Target, a BrnT family toxin from the Terrabacteria group: MGGVALVRLPVAYKWNRTYTLRMRIEWDQRKNRANVRKHQLDFADAWKVFLRPLLVALDERSGLEFPEDRLIGIGMLDETRNVVIVFTELNEDVIRVISLRKALAHERERYQEAFRDEFGSV

Starting nanobody, numbered sequentially along the chain: QVQLQESGGGLVQPGGSLRLSCAASGFLSRFSTLSWVRQAPGEGREWVSDIPWPDGSTFYADSVKGRFTIARDNVKNTLYLLMDSLKSDDTAVYYCARGLALSVGLIGVGPIHWGQGTQVTVSS

In silico complex, binder last:
Amino acid sequence: MGGVALVRLPVAYKWNRTYTLRMRIEWDQRKNRANVRKHQLDFADAWKVFLRPLLVALDERSGLEFPEDRLIGIGMLDETRNVVIVFTELNEDVIRVISLRKALAHERERYQEAFRDEFGSV
Amino acid sequence: QVQLQESGGGLVQPGGSLRLSCAASGFLSRFSTLSWVRQAPGEGREWVSDIPWPDGSTFYADSVKGRFTIARDNVKNTLYLLMDSLKSDDTAVYYCARGLALSVGLIGVGPIHWGQGTQVTVSS
Repeated sequence: MGGVALVRLPVAYKWNRTYTLRMRIEWDQRKNRANVRKHQLDFADAWKVFLRPLLVALDERSGLEFPEDRLIGIGMLDETRNVVIVFTELNEDVIRVISLRKALAHERERYQEAFRDEFGSV
Repeated sequence: QVQLQESGGGLVQPGGSLRLSCAASGFLSRFSTLSWVRQAPGEGREWVSDIPWPDGSTFYADSVKGRFTIARDNVKNTLYLLMDSLKSDDTAVYYCARGLALSVGLIGVGPIHWGQGTQVTVSS
């Protein structure tokens, strides 16, 4: 049994071009219930993370400990909550959320450093 | 699992042409922006061209505009870079790369998947 969110993501691209990406965000509801118990964050809110700047890297364990590519993102759930999201791409239009938790201090620092110029001068 | 493999590099005289190919395995989501990035000896990586997934618009660095053409074949899952009027300044390792165009403010976030690169040498 899984959850689903359908979202329209505004995508900002170079040279001030933007466009809307329609996508489906899904999850395993048993894993979501465990995530809520452990981290007090609900995968139903995960779409909000994709609306704000997100620092993403490939999980190096991809293809080793698990067969799919897993992506680890440091982002914002809202204006104040810095989070780490783990997700995978299932097909052209669908991602699956695997984990959602609060960012640790060093992860918040990496996020702030990566986007310093976005918040800095002028 | 996304894997990228470039081919088509080689030695060519100034003014010549080459076509680079990048074979992709695995799914390329609609989050994908496919790019060519090059690295000349002793230099940092330089963005060459992008083709974002949603509308297939093409973008080029000023140094290559009008000479290079990026194209994507979704049936073969292959990215191309058609290079014409090659100059010695184009000598570099050319990488195929995949980034994500997921959210507002991802400007400056680099690719997350890289190929191994293919050498292009322009020499008389």

All structures and binding effects here are computed predictions that only experiments could confirm.

## Design 1: R30D

The starting nanobody is the first template. Its CDR1 residue R30 forms salt bridges with target E92 and D93, plus a backbone hydrogen bond with E92. R30D is predicted to diminish binding sharply. No reliable complex emerges, probably because aspartate puts a negative charge beside two acidic side chains.

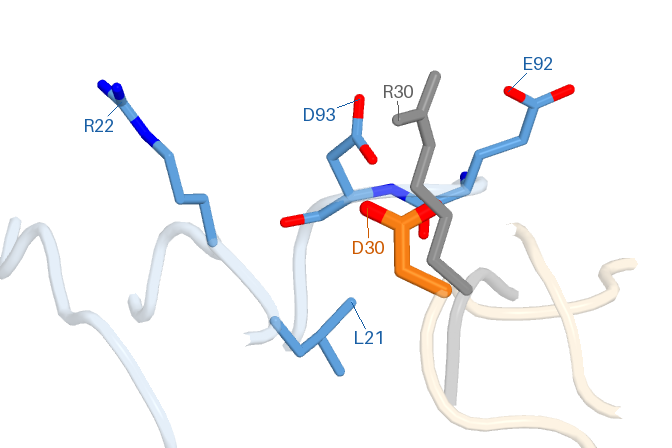
R30D overlaid on the template's pose near target E92 and D93, with the old side chain gray, the new one orange and target residues blue. In every panel, a dashed line is a polar contact in that particular model; the discussion ignores those that don't recur across predictions.

## Design 2: I112L

I112L alters a CDR3 residue that rests against target L71. The result is a far poorer predicted binder, with no dependable placement on the target. Leucine preserves size and hydrophobicity, so the site may depend on isoleucine's branching close to the backbone.

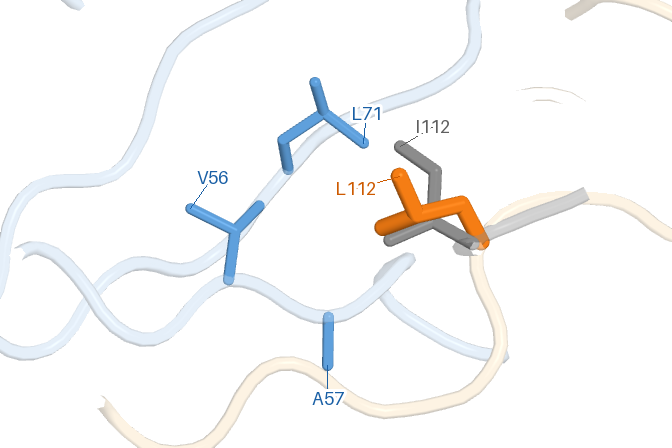
I112L overlaid on the template's pose beside target V56, A57 and L71.

## Design 3: L28K

L28K adds a positive charge in CDR1, where leucine only grazes target E92. Predicted binding diminishes, and the binding geometry becomes uncertain. So marginal a contact does not explain the loss, though leucine might help shape the loop.

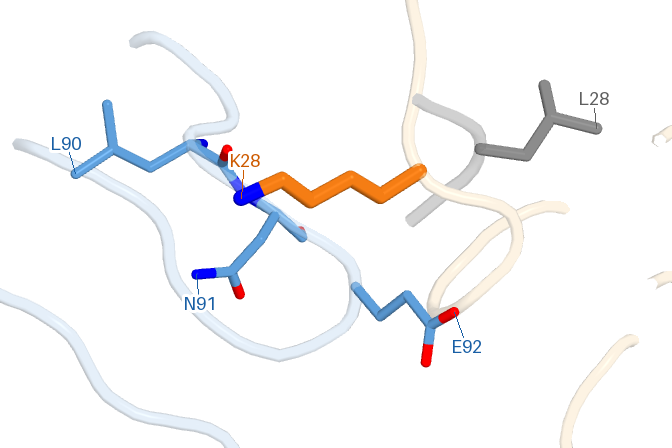
L28K placed on the template's pose near target L90, N91 and E92.

## Design 4: R30D, F31L and V104S

Here R30D is combined with F31L and V104S. In the template, R30 pairs with target E92 and D93, F31 lies against target L21, M23 and I95, and V104 in CDR3 meets target A12. The combination is a much poorer predicted binder and lacks a trustworthy bound structure. R30D alone already causes a large loss, so little can be inferred about the other two mutations.

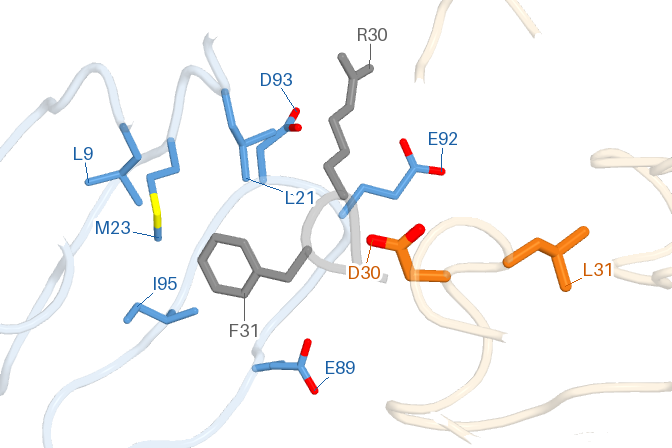
F31L and R30D on the template's pose, with target L21, M23, E92, D93 and I95.

## Design 5: R98H

R98H replaces the CDR3 arginine that forms a salt bridge with target E89. This greatly diminishes predicted binding and leaves the complex unresolved. Histidine is shorter and mostly uncharged at neutral pH, so it probably cannot maintain the pairing. The starting nanobody remains the template.

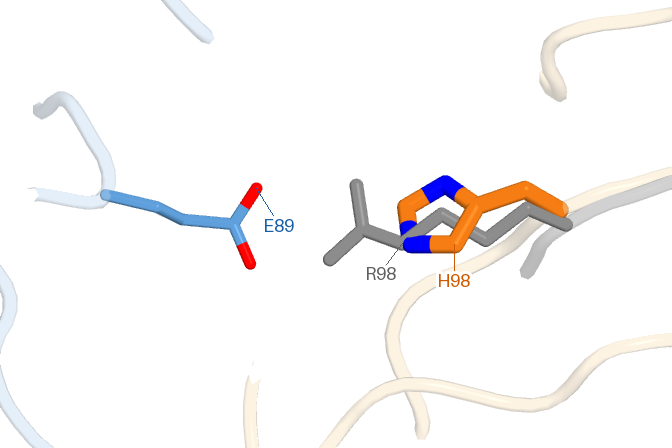
R98H overlaid on the template's pose next to target E89.

## Design 6: A101L and I107P

Both A101L and I107P fall in CDR3. A101 just brushes target V11 and Y19, while I107 has no consistent partner. The design is a better predicted binder and becomes the template, carrying both mutations forward.

L101 settles against target Y13 and L21, and P107 makes no lasting contact. Binder T33 and D55 gain hydrogen bonds to target Y13 and Y19, respectively. Binder W47 also reaches target K14, while binder S29 loses its packing against target E89. Leucine plausibly fills hydrophobic space that alanine leaves empty, but proline may also help by stiffening the loop.

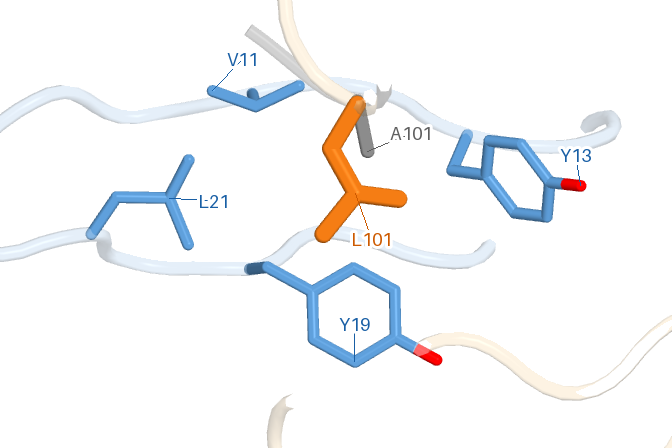
A101L among target V11, Y13, Y19 and L21.

## Design 7: D50Y and D55T

D50Y and D55T remove two negative charges from CDR2. D50 forms a salt bridge with target K14 and a hydrogen bond with target Y13, and D55 does the same with target R17 and Y19. Predicted binding falls steeply, and no convincing complex is found. The loss of both charge pairs is a likely cause, and tyrosine's bulk may add crowding.

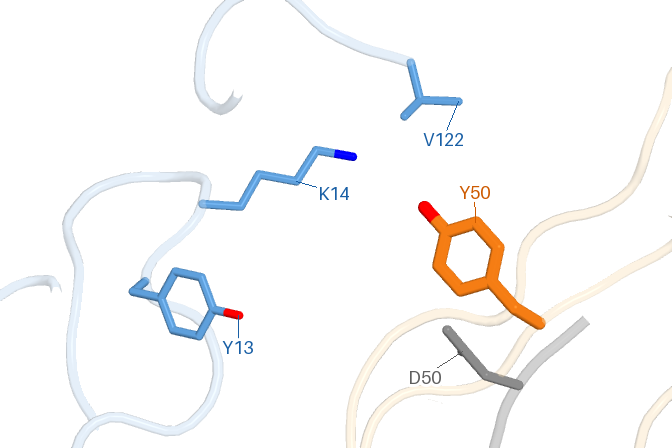
D50Y with target Y13, K14 and V122.

## Design 8: D55S and I112R

D55S changes the partner of target R17 and Y19, while I112R changes a residue that now sits against target V56 and L71. Together they make a far poorer predicted binder whose position on the target is unclear. Serine cannot keep the salt bridge, and arginine brings charge to a hydrophobic patch. Either could account for the result.

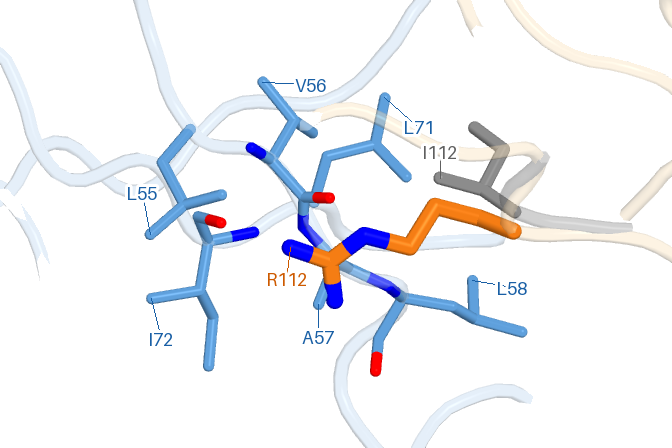
I112R placed on the template's pose near target V56, L58 and L71.

## Design 9: F59I and V104K

F59I removes a CDR2 ring that contacts target Y13, K14 and R17, and V104K replaces a valine that skims target P53. The pair is predicted to diminish binding severely. The new contacts cannot be assigned reliably. Isoleucine may cover less of the target than the flat ring does, or lysine may be poorly accommodated in CDR3.

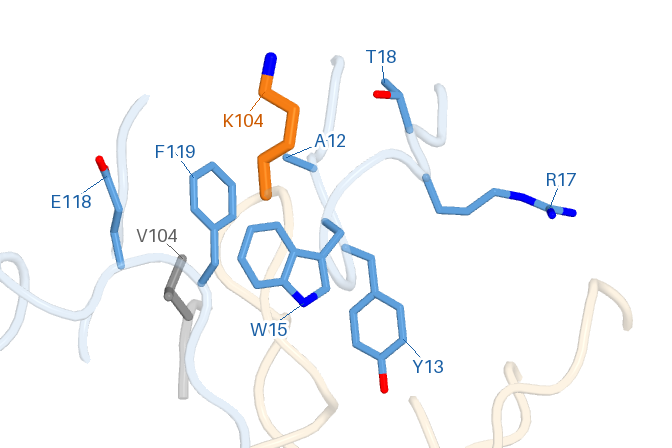
V104K on the template's pose, with target A12, Y13, W15, R17 and E118.

## Design 10: F31H, G105T and P107K

This design combines F31H, G105T and P107K. F31 nestles against target M23, D93 and I95, whereas neither CDR3 residue has a stable contact. It is a much poorer predicted binder, with no well-defined bound arrangement. Histidine may be too polar for the largely hydrophobic site, although replacing glycine and proline could also reshape CDR3.

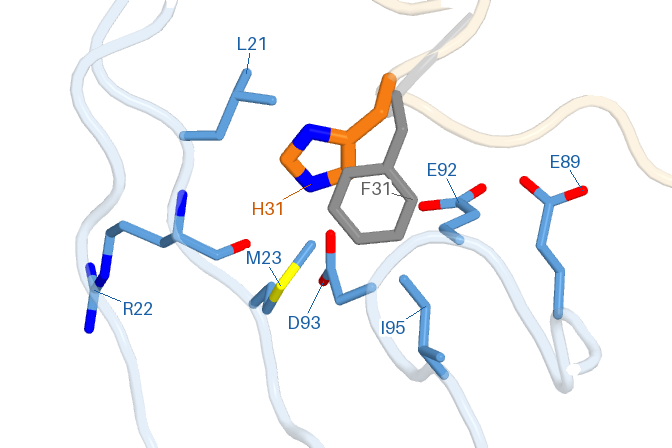
F31H overlaid on the template's pose among target L21, M23, D93 and I95.

## Design 11: T33V

T33V swaps a hydroxyl for a methyl group in CDR1, where threonine touches target Y13 and hydrogen bonds to it. The mutation boosts predicted binding and joins the template. Valine loses the hydrogen bond and makes only light contact with Y13 in this model, so the contacts do not explain the gain. One possibility is that a nonpolar group costs less to bury here.

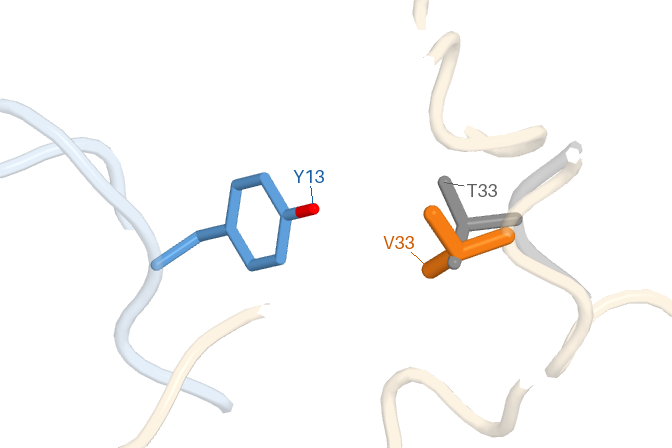
T33V beside target Y13.

## Design 12: F31W, W53V and G110Y

F31W, W53V and G110Y change one residue in each CDR. F31 contacts target L21, M23, D93 and I95, W53 scarcely reaches target E92, and G110 has no regular partner. This is a better predicted binder, and all three mutations enter the template.

W31 keeps target M23, D93 and I95, trades L21 for V94, and hydrogen bonds to E89. Y110 lies against target L55, while V53 has no steady contact. Binder V104 gains target V11, but binder R30 and L100 lose packing against target E92 and F87, respectively. Tryptophan's larger ring and NH donor seem suited to a hydrophobic site with an acidic edge, though the gain cannot be assigned to one mutation.

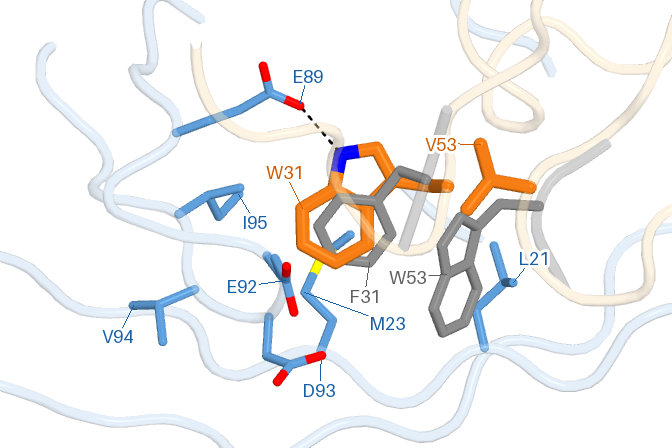
F31W and W53V with target M23, E89, E92, D93, V94 and I95.

## Design 13: W31L and L102I

W31L removes the ring that contacts target M23, D93, V94 and I95 and bonds to E89. L102I changes a CDR3 residue lying against target M23 and F50. The design is a poorer predicted binder than the template.

L31 retains only target M23 and I95, and I102 shifts to target L54. Binder D50 gains packing against target Y13, while binder V104 loses target V11. Reduced coverage and the missing hydrogen bond at position 31 may be responsible, as may the altered fit at 102.

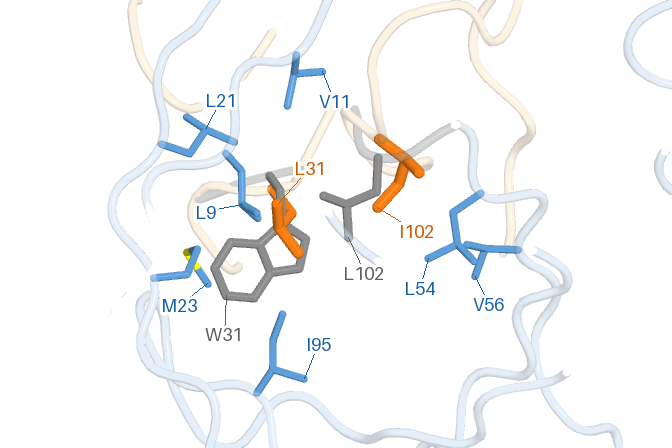
W31L and L102I near target L21, M23, L54 and I95.

## Design 14: V33T and R98S

V33T restores threonine where valine now rests against target Y13, and R98S removes the arginine paired with target E89. Predicted binding is greatly diminished, and the nanobody cannot be placed with confidence. Both mutations may contribute, since one undoes a favorable change and the other gives up the salt bridge implicated in design 5.

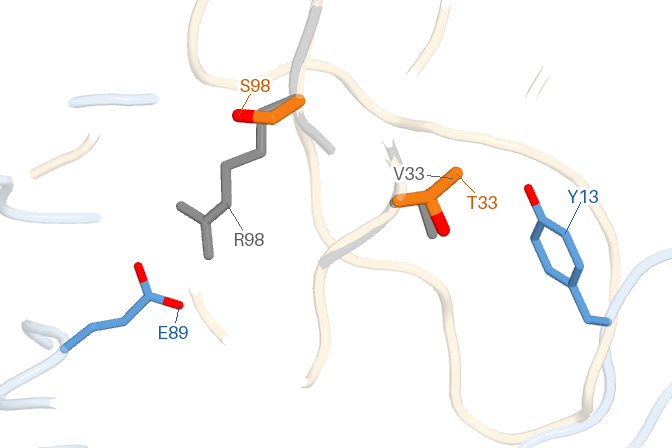
V33T and R98S on the template's pose with target Y13 and E89.

## Design 15: H113I

H113I replaces a CDR3 histidine that sits against target D69 and hydrogen bonds to it. The mutation yields a far poorer predicted binder. Isoleucine only grazes target L58 and D69, and binder L102 and V104 lose contact with target M23 and V11, respectively. The hydrogen bond may therefore help anchor the wider loop.

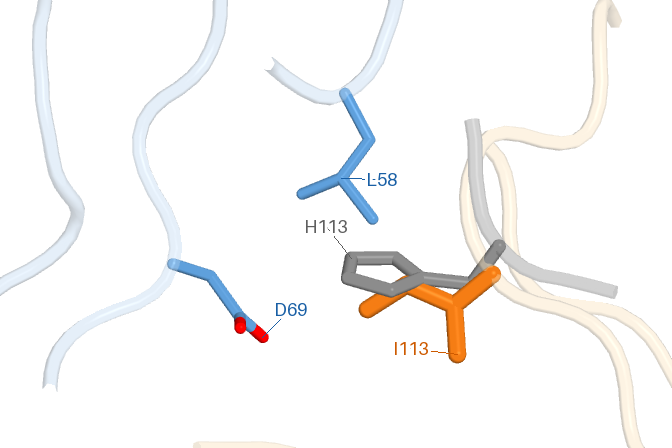
H113I beside target L58 and D69.

## What the predictions favor

Design 12 is the best overall and a far better predicted binder than the starting nanobody. It carries F31W, T33V, W53V, A101L, I107P and G110Y.

Its sequence: QVQLQESGGGLVQPGGSLRLSCAASGFLSRWSVLSWVRQAPGEGREWVSDIPVPDGSTFYADSVKGRFTIARDNVKNTLYLLMDSLKSDDTAVYYCARGLLLSVGLPGVYPIHWGQGTQVTVSS

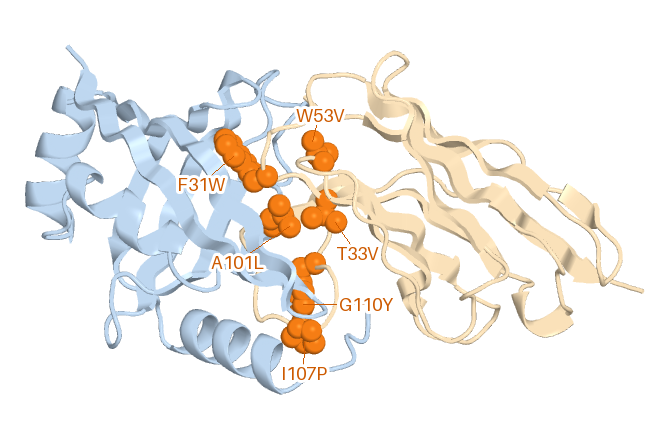
The final complex, with the target pale blue, the binder pale orange and side chains that differ from the start as orange spheres.

The predictions favor substantial hydrophobic side chains at the center of the interface: tryptophan at binder position 31 against target M23 and I95, and leucine at 101 against target Y13 and L21. The best design also places F59 on target Y13 and R17, L102 on target M23 and F50, and Y110 on target L55. Evidence for all of these comes from combined mutations. Single mutations support valine over threonine at 33, isoleucine over leucine at 112, and leucine over lysine at 28.

Around this core, the target appears to want matched polar partners. Binder R30, R98 and H113 meet the acidic target residues D93, E89 and D69, and replacing any one is predicted to be very costly. Binder D50 and D55, tested only in combinations, complement target K14 and R17. The predictions argue against reversing or removing these pairings, shrinking the aromatic contacts at 31 and 59, or putting polar side chains into the hydrophobic sites at 31 and 112.